Scientist: The target is a bacterial ACR family protein: MLCGYVYSDAKEVCIKEACVEAEIASTDLEKQQGLMERETLAQDGGMLFVFEEEKVRTFWMKNMRFPLDIIWVDADKRIVDIHENVPPCHGSCPANICEFPVKFVLEVNSGFVERNKIQVGDTLEF

The starting design is a 65-residue minibinder: MTKEERIREAERDVEKSMRDFYEAQDNYEKAPPGLAGRQAFKRMMENLEIWEDMTERLYFVRQAQ

A model of the two together, with the target as the first chain:
């Protein structure tokens, strides 16, 4: 097993007063896996995707088991877009595309954004 | 070309690349397993990258002054 090579790092990521304990996905393998096949995500859990460059990116909900809020973040750690309540997908999956270049993406449980009144323009701390 | 014409051209490119991606996705879902399926998947992912590229280019065309 290569479990020691699958990055298990977690980092506190805060937006305003709301914080999640986010797993970090930084390698291509970690980013491809994401939260796929997971049955649940702790309410204060998440996954922070870290990219080498600021670019337009897409995310799929293929093989997810629960809905997510997807928070799209630029290189200055500022939220540029939010896709709320993105459902898991069966069969043909729409790609979720952000029209703005991003360097980070934070995935959290559906409802996090609304509950904490998170908005485009807010800044992530991590 | 004018900036407005460049924007409209880039918007058409985004729309076309999006349609090309969904067509490639449909082809992948209909492909038999094995080599044909893996090739269809690769083509789908190539089209996704093009759609991302066109979307990014539109962003920069809009930013230009």
């Amino acid at each position: 097993m290569l479990c020691g090579y699958v990055y298990s790092d977690a980092k506190e990521v805060c937006i305003k007063e709301a914080c999640v304990e986010a797993e970090i996905a930084s390698t291509d393998l970690e980013k491809q896996q994401g939260l796929m096949e997971r049955e649940t995500l702790a309410q204060d859990g998440g996954m922070l995707f870290v990219f080498e460059e600021e670019k337009v990116r897409t995310f799929w909900m293929k093989n997810m088991r629960f809905p997510l809020d997807i928070i799209w973040v630029d290189a200055d750690k500022r939220i540029v877009d939010i896709h709320e309540n993105v459902p898991p997908c069966h069969g043909s999956c729409p790609a979720n595309i952000c029209e703005f270049p991003v360097k980070f993406v934070l995935e959290v449980n559906s409802g996090f954004v609304e509950r904490n009144k998170i908005q485009v323009g807010d800044t992530l701390e991590f | 070309m004018t900036k407005e014409e460049r924007i409209r051209e880039a918007e058409r490119d985004v729309e076309k690349s999006m349609r090309d991606f969904y067509e490639a996705q449909d082809n992948y879902e209909k492909a038999p397993p094995g080599l044909a399926g893996r090739q269809a998947f690769k083509r789908m992912m190539e089209n996704l990258e093009i759609w991302e590229d066109m979307t990014e280019r539109l962003y920069f065309v809009r930013q230009a002054q």

How does it sit?

Colleague: The structures are predicted, and every verdict on binding is computed from their interfaces, not measured. On the binder's first helix, Phe21, Tyr22, Gln25 and Glu29 follow the target loop from Gly91 to Ala95. The second helix runs from Met44, against target Trp60, past the strand residues Thr58 and Ile97, to binder Tyr59.

Scientist: Binder Tyr22 touches target Pro94 and hydrogen-bonds to Ala95's backbone. Binder Glu52 touches target Arg57 and bonds to Thr58's backbone and side chain. Would phenylalanine in place of Tyr22, with tyrosine in place of Glu52, hurt binding?

Colleague: Yes, it's predicted to hurt badly. The variant has no reliable placement. Both swaps remove hydrogen-bonding groups, so either could be responsible.

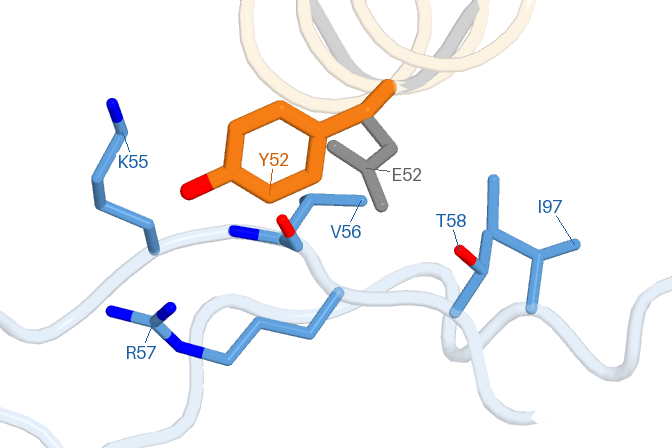
Tyrosine (orange) in place of Glu52 (gray), overlaid on the earlier pose, with target Arg57 and Thr58 in blue. The close-ups each come from a single predicted structure, whose polar contacts are dashed; the discussion ignores those that don't recur across predictions.

Scientist: Binder Gln25 touches target Ser92 and bonds to Cys93's backbone. Is arginine in its place tolerated without loss of affinity?

Colleague: Yes, and predicted affinity even improves. Arginine makes the same contacts, so they don't explain the gain. This becomes the parent sequence, on which further swaps are made.

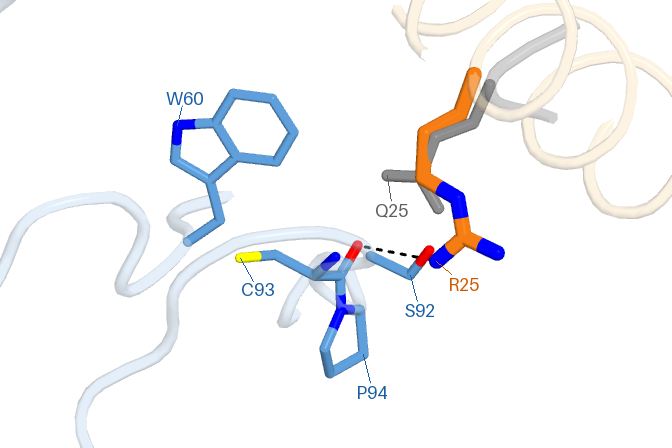
Arginine in place of Gln25, beside target Trp60, Ser92 and Cys93.

Scientist: Binder Glu52 now lies against target Val56, Arg57 and Thr58. With methionine in its place, does the binder become less sticky?

Colleague: Yes, far less sticky in the prediction, with no settled position. Methionine has similar reach but probably cannot replace the carboxylate's hydrogen bonds to Thr58.

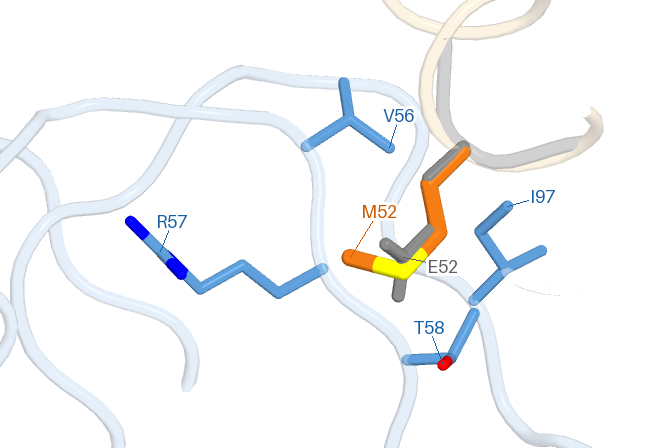
Methionine in place of Glu52, overlaid on the earlier pose near target Val56 and Thr58.

Scientist: Binder Glu56 bonds to target Val56's backbone, and binder Tyr59 rests on target Phe100 and Pro101. Is alanine in place of Glu56, with lysine in place of Tyr59, likely to make it stickier?

Colleague: No, it's expected to be much less sticky. No dependable arrangement emerges. Losing the hydrogen bond, the ring or both could explain that.

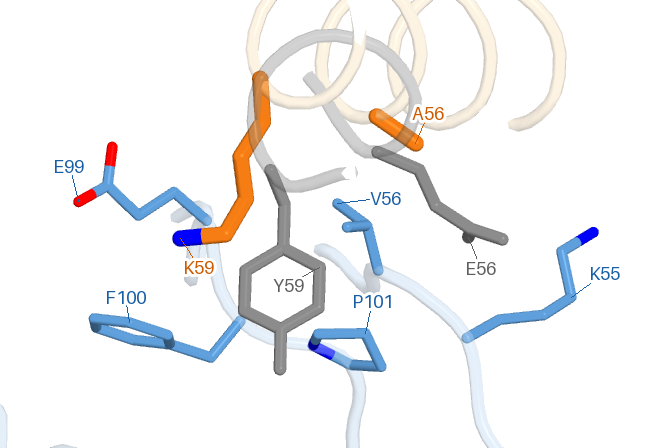
Lysine in place of Tyr59 and alanine in place of Glu56, near target Val56, Phe100 and Pro101.

Scientist: Binder Thr55 sits among target Val56, Ile97 and Glu99. Would isoleucine there hurt, alongside lysine in place of Glu52, the partner of target Thr58?

Colleague: Yes, predicted binding falls sharply. Isoleucine keeps threonine's neighbours, but lysine touches target Val56 and Thr58 without hydrogen bonds, and binder Trp51 loses target Ala95. A positive charge near target Arg57 may also be unfavorable.

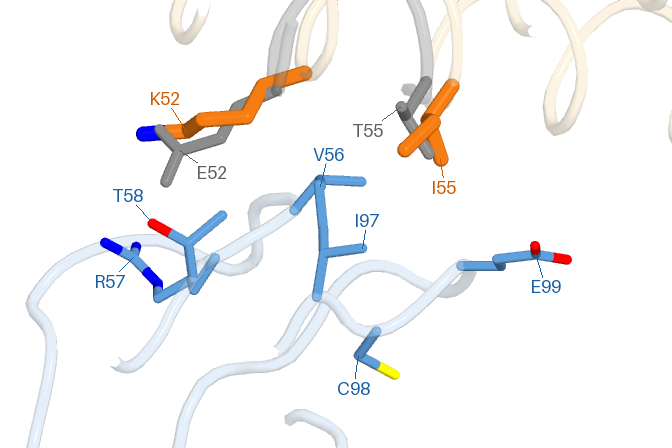
Lysine in place of Glu52 and isoleucine in place of Thr55, near target Val56, Thr58 and Ile97.

Scientist: Is isoleucine in place of Thr55, by target Ile97, tolerated with tryptophan in place of Tyr22, which bonds to target Ala95?

Colleague: No, much of the predicted affinity is lost, and the docking is uncertain. Tryptophan lacks tyrosine's hydroxyl and both replacements add bulk, but their effects can't be separated.

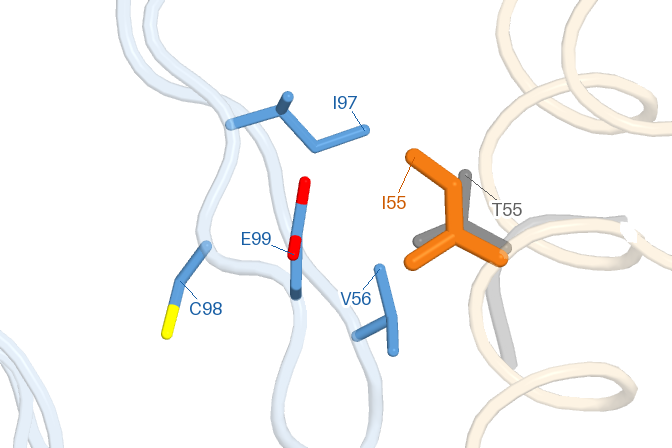
Isoleucine in place of Thr55, beside target Val56, Ile97 and Glu99.

Scientist: Binder Glu29 hydrogen-bonds to target Ser92 in the parent sequence. With lysine in its place, is the binder less sticky?

Colleague: Yes, it's modelled as far less sticky and finds no clear position. Lysine's charged amine cannot accept a hydrogen bond, which may be what Ser92 needs.

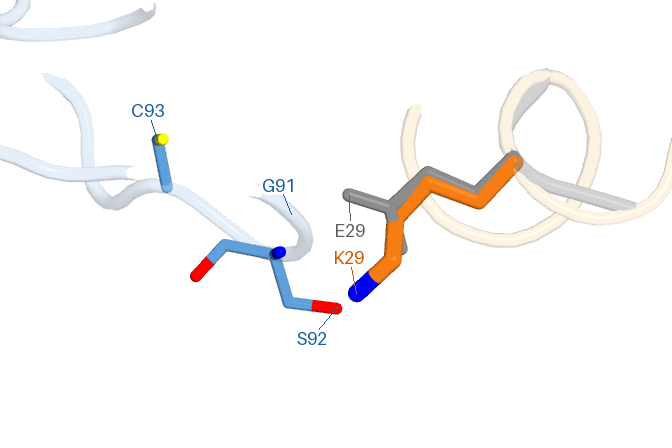
Lysine in place of Glu29, overlaid on the earlier pose near target Gly91 and Ser92.

Scientist: Binder Trp51 covers target Ala95 and Ile97, while binder Tyr59 meets target Phe100 and Pro101. Are isoleucine in place of Trp51 and valine in place of Tyr59 likely to make it stickier?

Colleague: No, predicted binding is much weaker, with no trustworthy placement. Smaller branched side chains may fail to cover what the rings do, though neither swap is isolated.

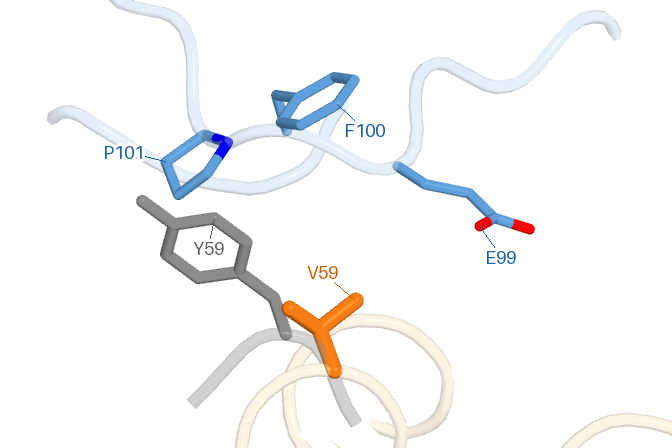
Valine in place of Tyr59, near target Phe100 and Pro101.

Scientist: Would asparagine in place of Thr55, among target Val56, Ile97 and Glu99, hurt by itself?

Colleague: Yes, it's predicted to hurt greatly. Asparagine keeps Val56 and Ile97 but loses Glu99. Threonine's compact shape and methyl group may suit this partly nonpolar spot better.

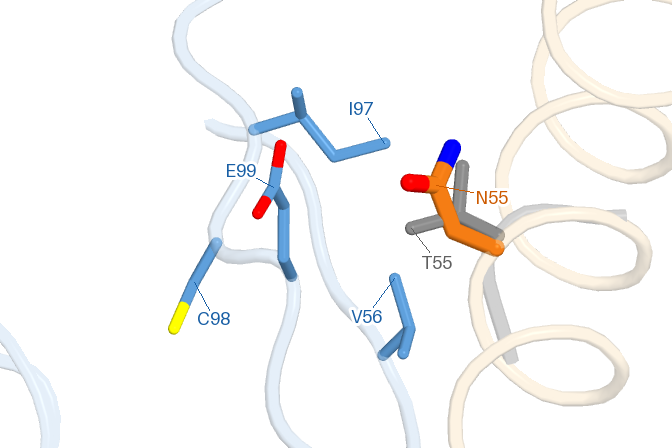
Asparagine in place of Thr55, beside target Val56, Ile97 and Glu99.

Scientist: Binder Glu29 and Glu52 bond to target Ser92 and Thr58, respectively. Are lysine in place of Glu29 and alanine in place of Glu52 tolerated?

Colleague: No, computed affinity drops steeply, and no convincing complex forms. That lysine is damaging alone, so alanine's share is unknown.

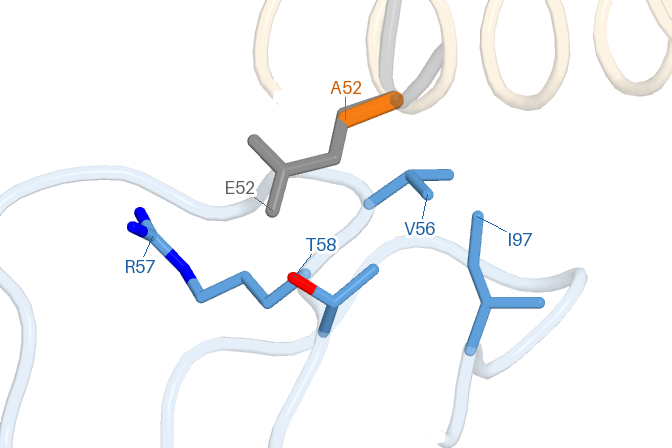
Alanine in place of Glu52, overlaid on the earlier pose near target Arg57 and Thr58.

Scientist: Binder Tyr28 has no consistent target contact, and binder Leu48 touches target Thr58. With tryptophan in place of Tyr28 and valine in place of Leu48, does it become less sticky?

Colleague: No, it's predicted to become stickier. Tryptophan reaches target Lys62, valine keeps Thr58, and binder Arg25 gains a bond to target Ser92's backbone. The larger ring may extend the interface by lying along lysine's hydrocarbon chain, but neither swap earns sole credit. Both join the parent sequence.

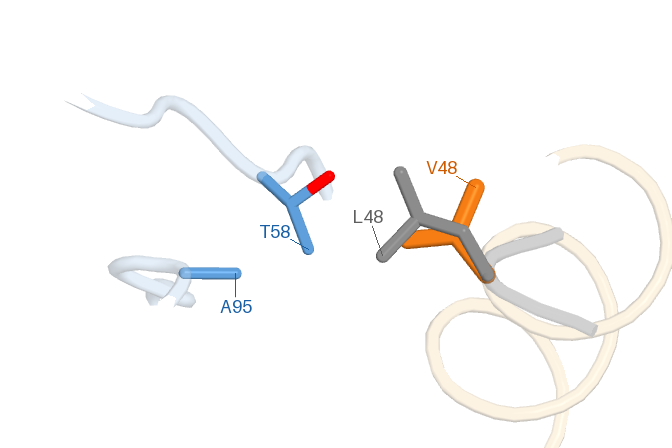
Valine in place of Leu48, near target Thr58 and Ala95.

Scientist: Is valine in place of Glu52, which still spans target Val56 to Thr58, likely to make this binder stickier?

Colleague: No, it's expected to be far less sticky. Valine touches only target Val56. It cannot form glutamate's side-chain hydrogen bonds and seems too short to reach Thr58.

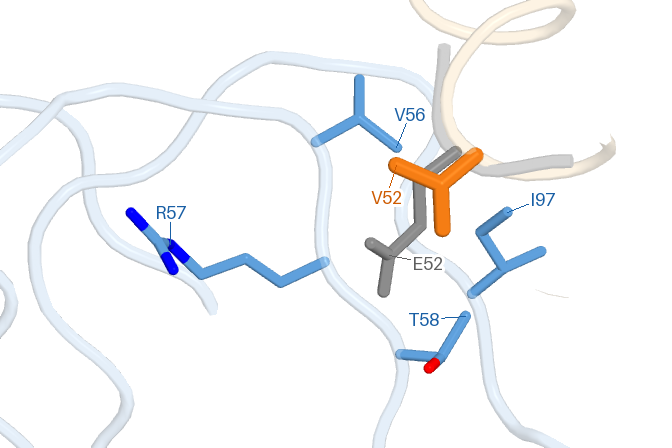
Valine in place of Glu52, near target Val56, Arg57 and Thr58.

Scientist: Would tryptophan in place of Glu52, against those same target residues, hurt?

Colleague: Yes, severely, according to the prediction, which leaves the placement unresolved. Bulk apparently cannot substitute for a group that accepts hydrogen bonds from the target strand.

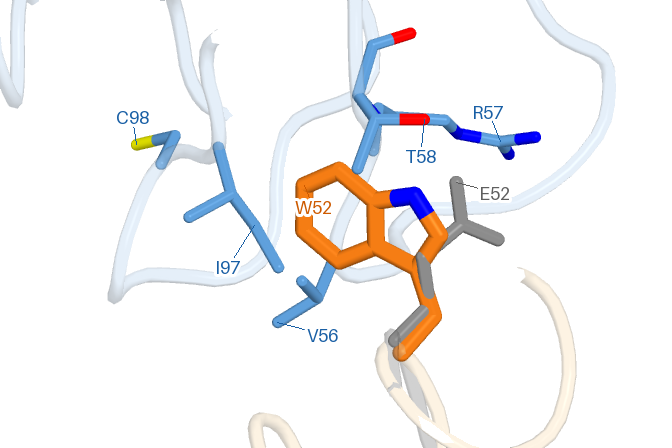
Tryptophan in place of Glu52, overlaid on the earlier pose near target Thr58 and Ile97.

Scientist: Binder Arg25 touches target Trp60 and bonds to the backbones of Ser92 and Cys93. Binder Asp53 grazes target Lys55. Are tyrosine in place of Arg25 and glutamate in place of Asp53 tolerated?

Colleague: No, the predicted loss is large. Tyrosine bonds to the backbones of target Gly91 and Cys93 but leaves Trp60, which binder Phe21 picks up. The glutamate has no lasting contact. Arginine may fit the loop better, though either swap could matter.

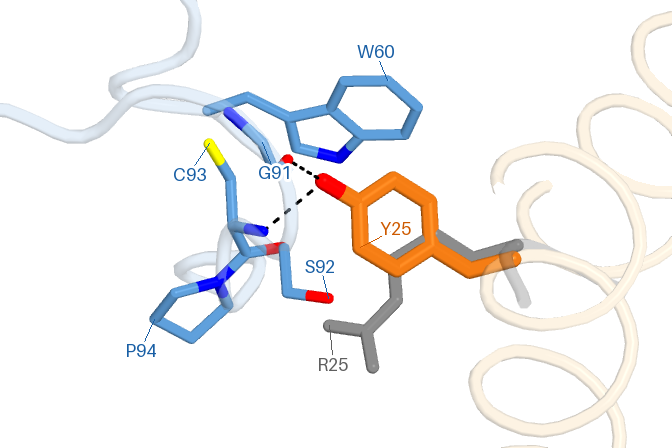
Tyrosine in place of Arg25, near target Trp60, Gly91 and Cys93.

Scientist: Binder Glu29 now bonds to both the backbone and side chain of target Ser92. With leucine in its place, is the binder less sticky?

Colleague: Yes, much less in the model, with no definite docking. Leucine's side chain cannot hydrogen-bond, again suggesting that Ser92 needs an acceptor.

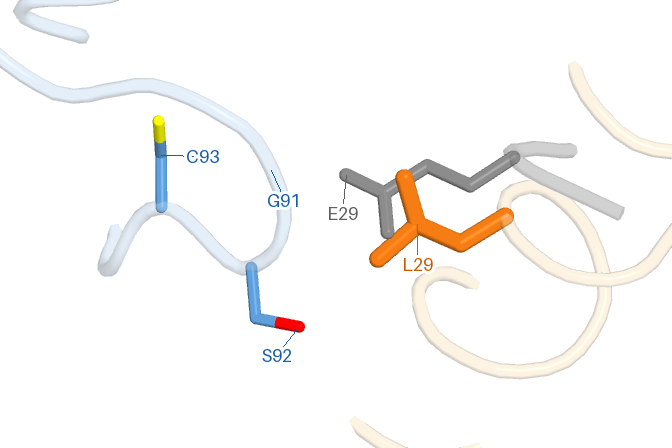
Leucine in place of Glu29, near target Gly91 and Ser92.

Scientist: Take aspartate in place of Glu29, at target Ser92, and phenylalanine in place of Tyr59, at target Phe100 and Pro101. Is that likely to be stickier?

Colleague: No, predicted binding is about unchanged, and the parent sequence stays. Aspartate still bonds to Ser92, phenylalanine keeps tyrosine's neighbours, and binder Arg25 switches from Ser92's backbone to its side chain. Keeping a carboxylate and a ring seems sufficient.

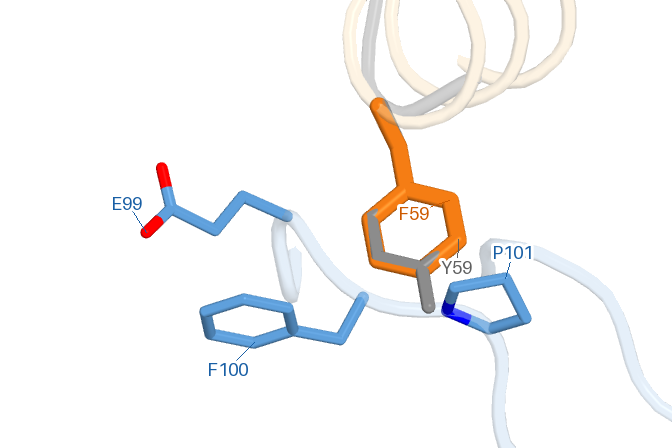
Phenylalanine in place of Tyr59, beside target Phe100 and Pro101.

Scientist: Would glutamine in place of Tyr59, on that same target pair, hurt?

Colleague: Yes, it's predicted to hurt. Glutamine keeps target Phe100 but loses Pro101, which probably favors a flat ring against its own. Farther away, binder Arg25 and Glu29 lose their bonds to target Ser92's backbone.

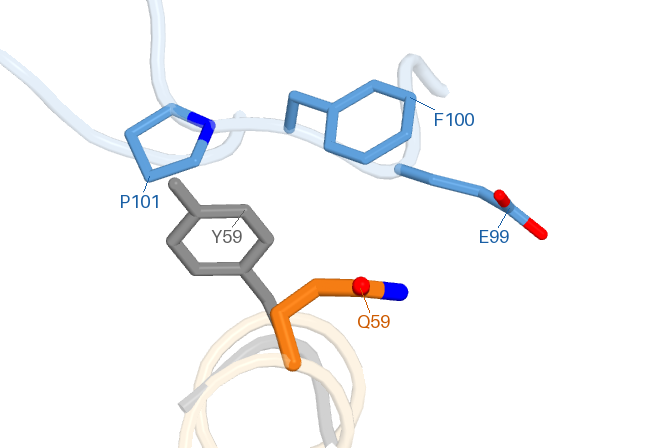
Glutamine in place of Tyr59, near target Phe100 and Pro101.

Scientist: Is threonine in place of Glu52, at target Thr58, tolerated with lysine in place of Thr55, among target Val56, Ile97 and Glu99?

Colleague: No, modelled affinity falls heavily, and the binder's position is unclear. Threonine may be too short for glutamate's bonds, or lysine too large for its spot.

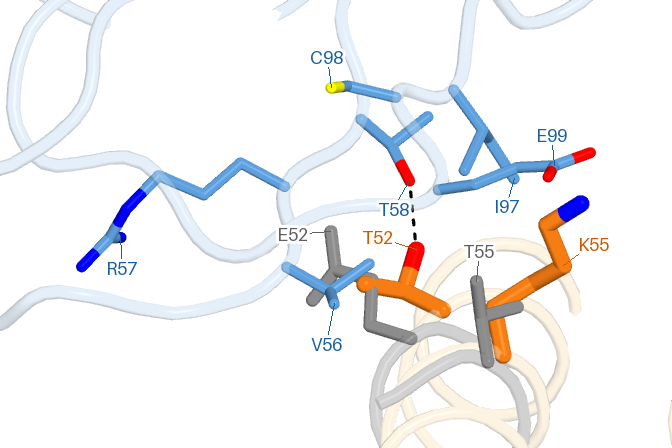
Threonine in place of Glu52 and lysine in place of Thr55, near target Thr58, Ile97 and Glu99.

Scientist: Binder Arg25 and Glu29 both bond to the target loop at Ser92. With leucine in place of Arg25 and phenylalanine in place of Glu29, does it become less sticky?

Colleague: Yes, it's predicted to be far less sticky. Leucine only brushes target Ser92 and Cys93, while phenylalanine rests against Gly91 and Ser92. Nonpolar contact apparently cannot make up for the lost hydrogen bonds.

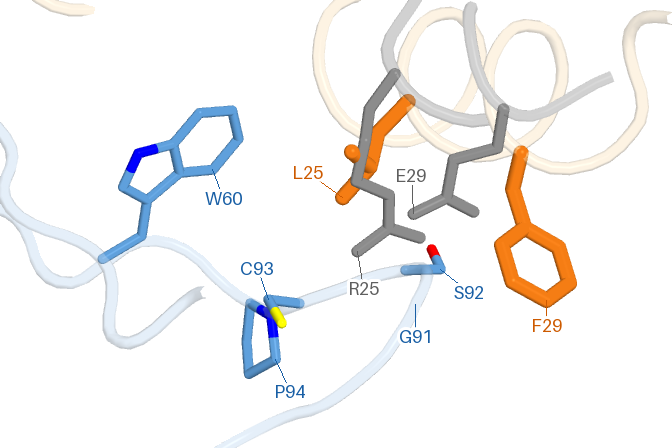
Leucine in place of Arg25 and phenylalanine in place of Glu29, near target Gly91, Ser92 and Cys93.

Scientist: Which design comes out best overall?

Colleague: The one with arginine in place of Gln25, tryptophan in place of Tyr28 and valine in place of Leu48. Its interface is confidently modelled, and its predicted binding is far better than the starting design's.

Its sequence is: MTKEERIREAERDVEKSMRDFYEARDNWEKAPPGLAGRQAFKRMMENVEIWEDMTERLYFVRQAQ

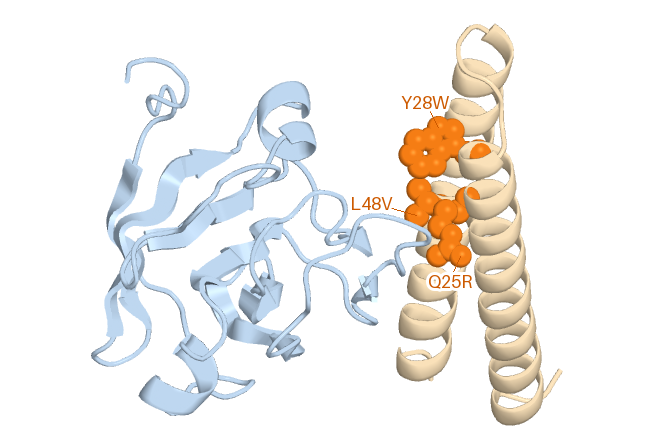
The final complex, with the target pale blue, the binder pale orange and the changed side chains as orange spheres.

Scientist: So what does this target want from a binder?

Colleague: The predictions favor hydrogen bonds to its exposed backbone and hydroxyls, flanked by aromatic packing. That means glutamate at binder position 52 for target Thr58, a carboxylate at 29 for target Ser92, and arginine at 25 for the same loop. They also favor compact threonine at 55, an aromatic ring at 59 against target Phe100 and Pro101, and binder Trp28 and Val48 as a pair. Binder Tyr22, Trp51 and Glu56 look worth keeping, though they are only changed alongside other residues. Above all, the predictions argue against trading the carboxylates at 29 and 52 for nonpolar or positively charged side chains.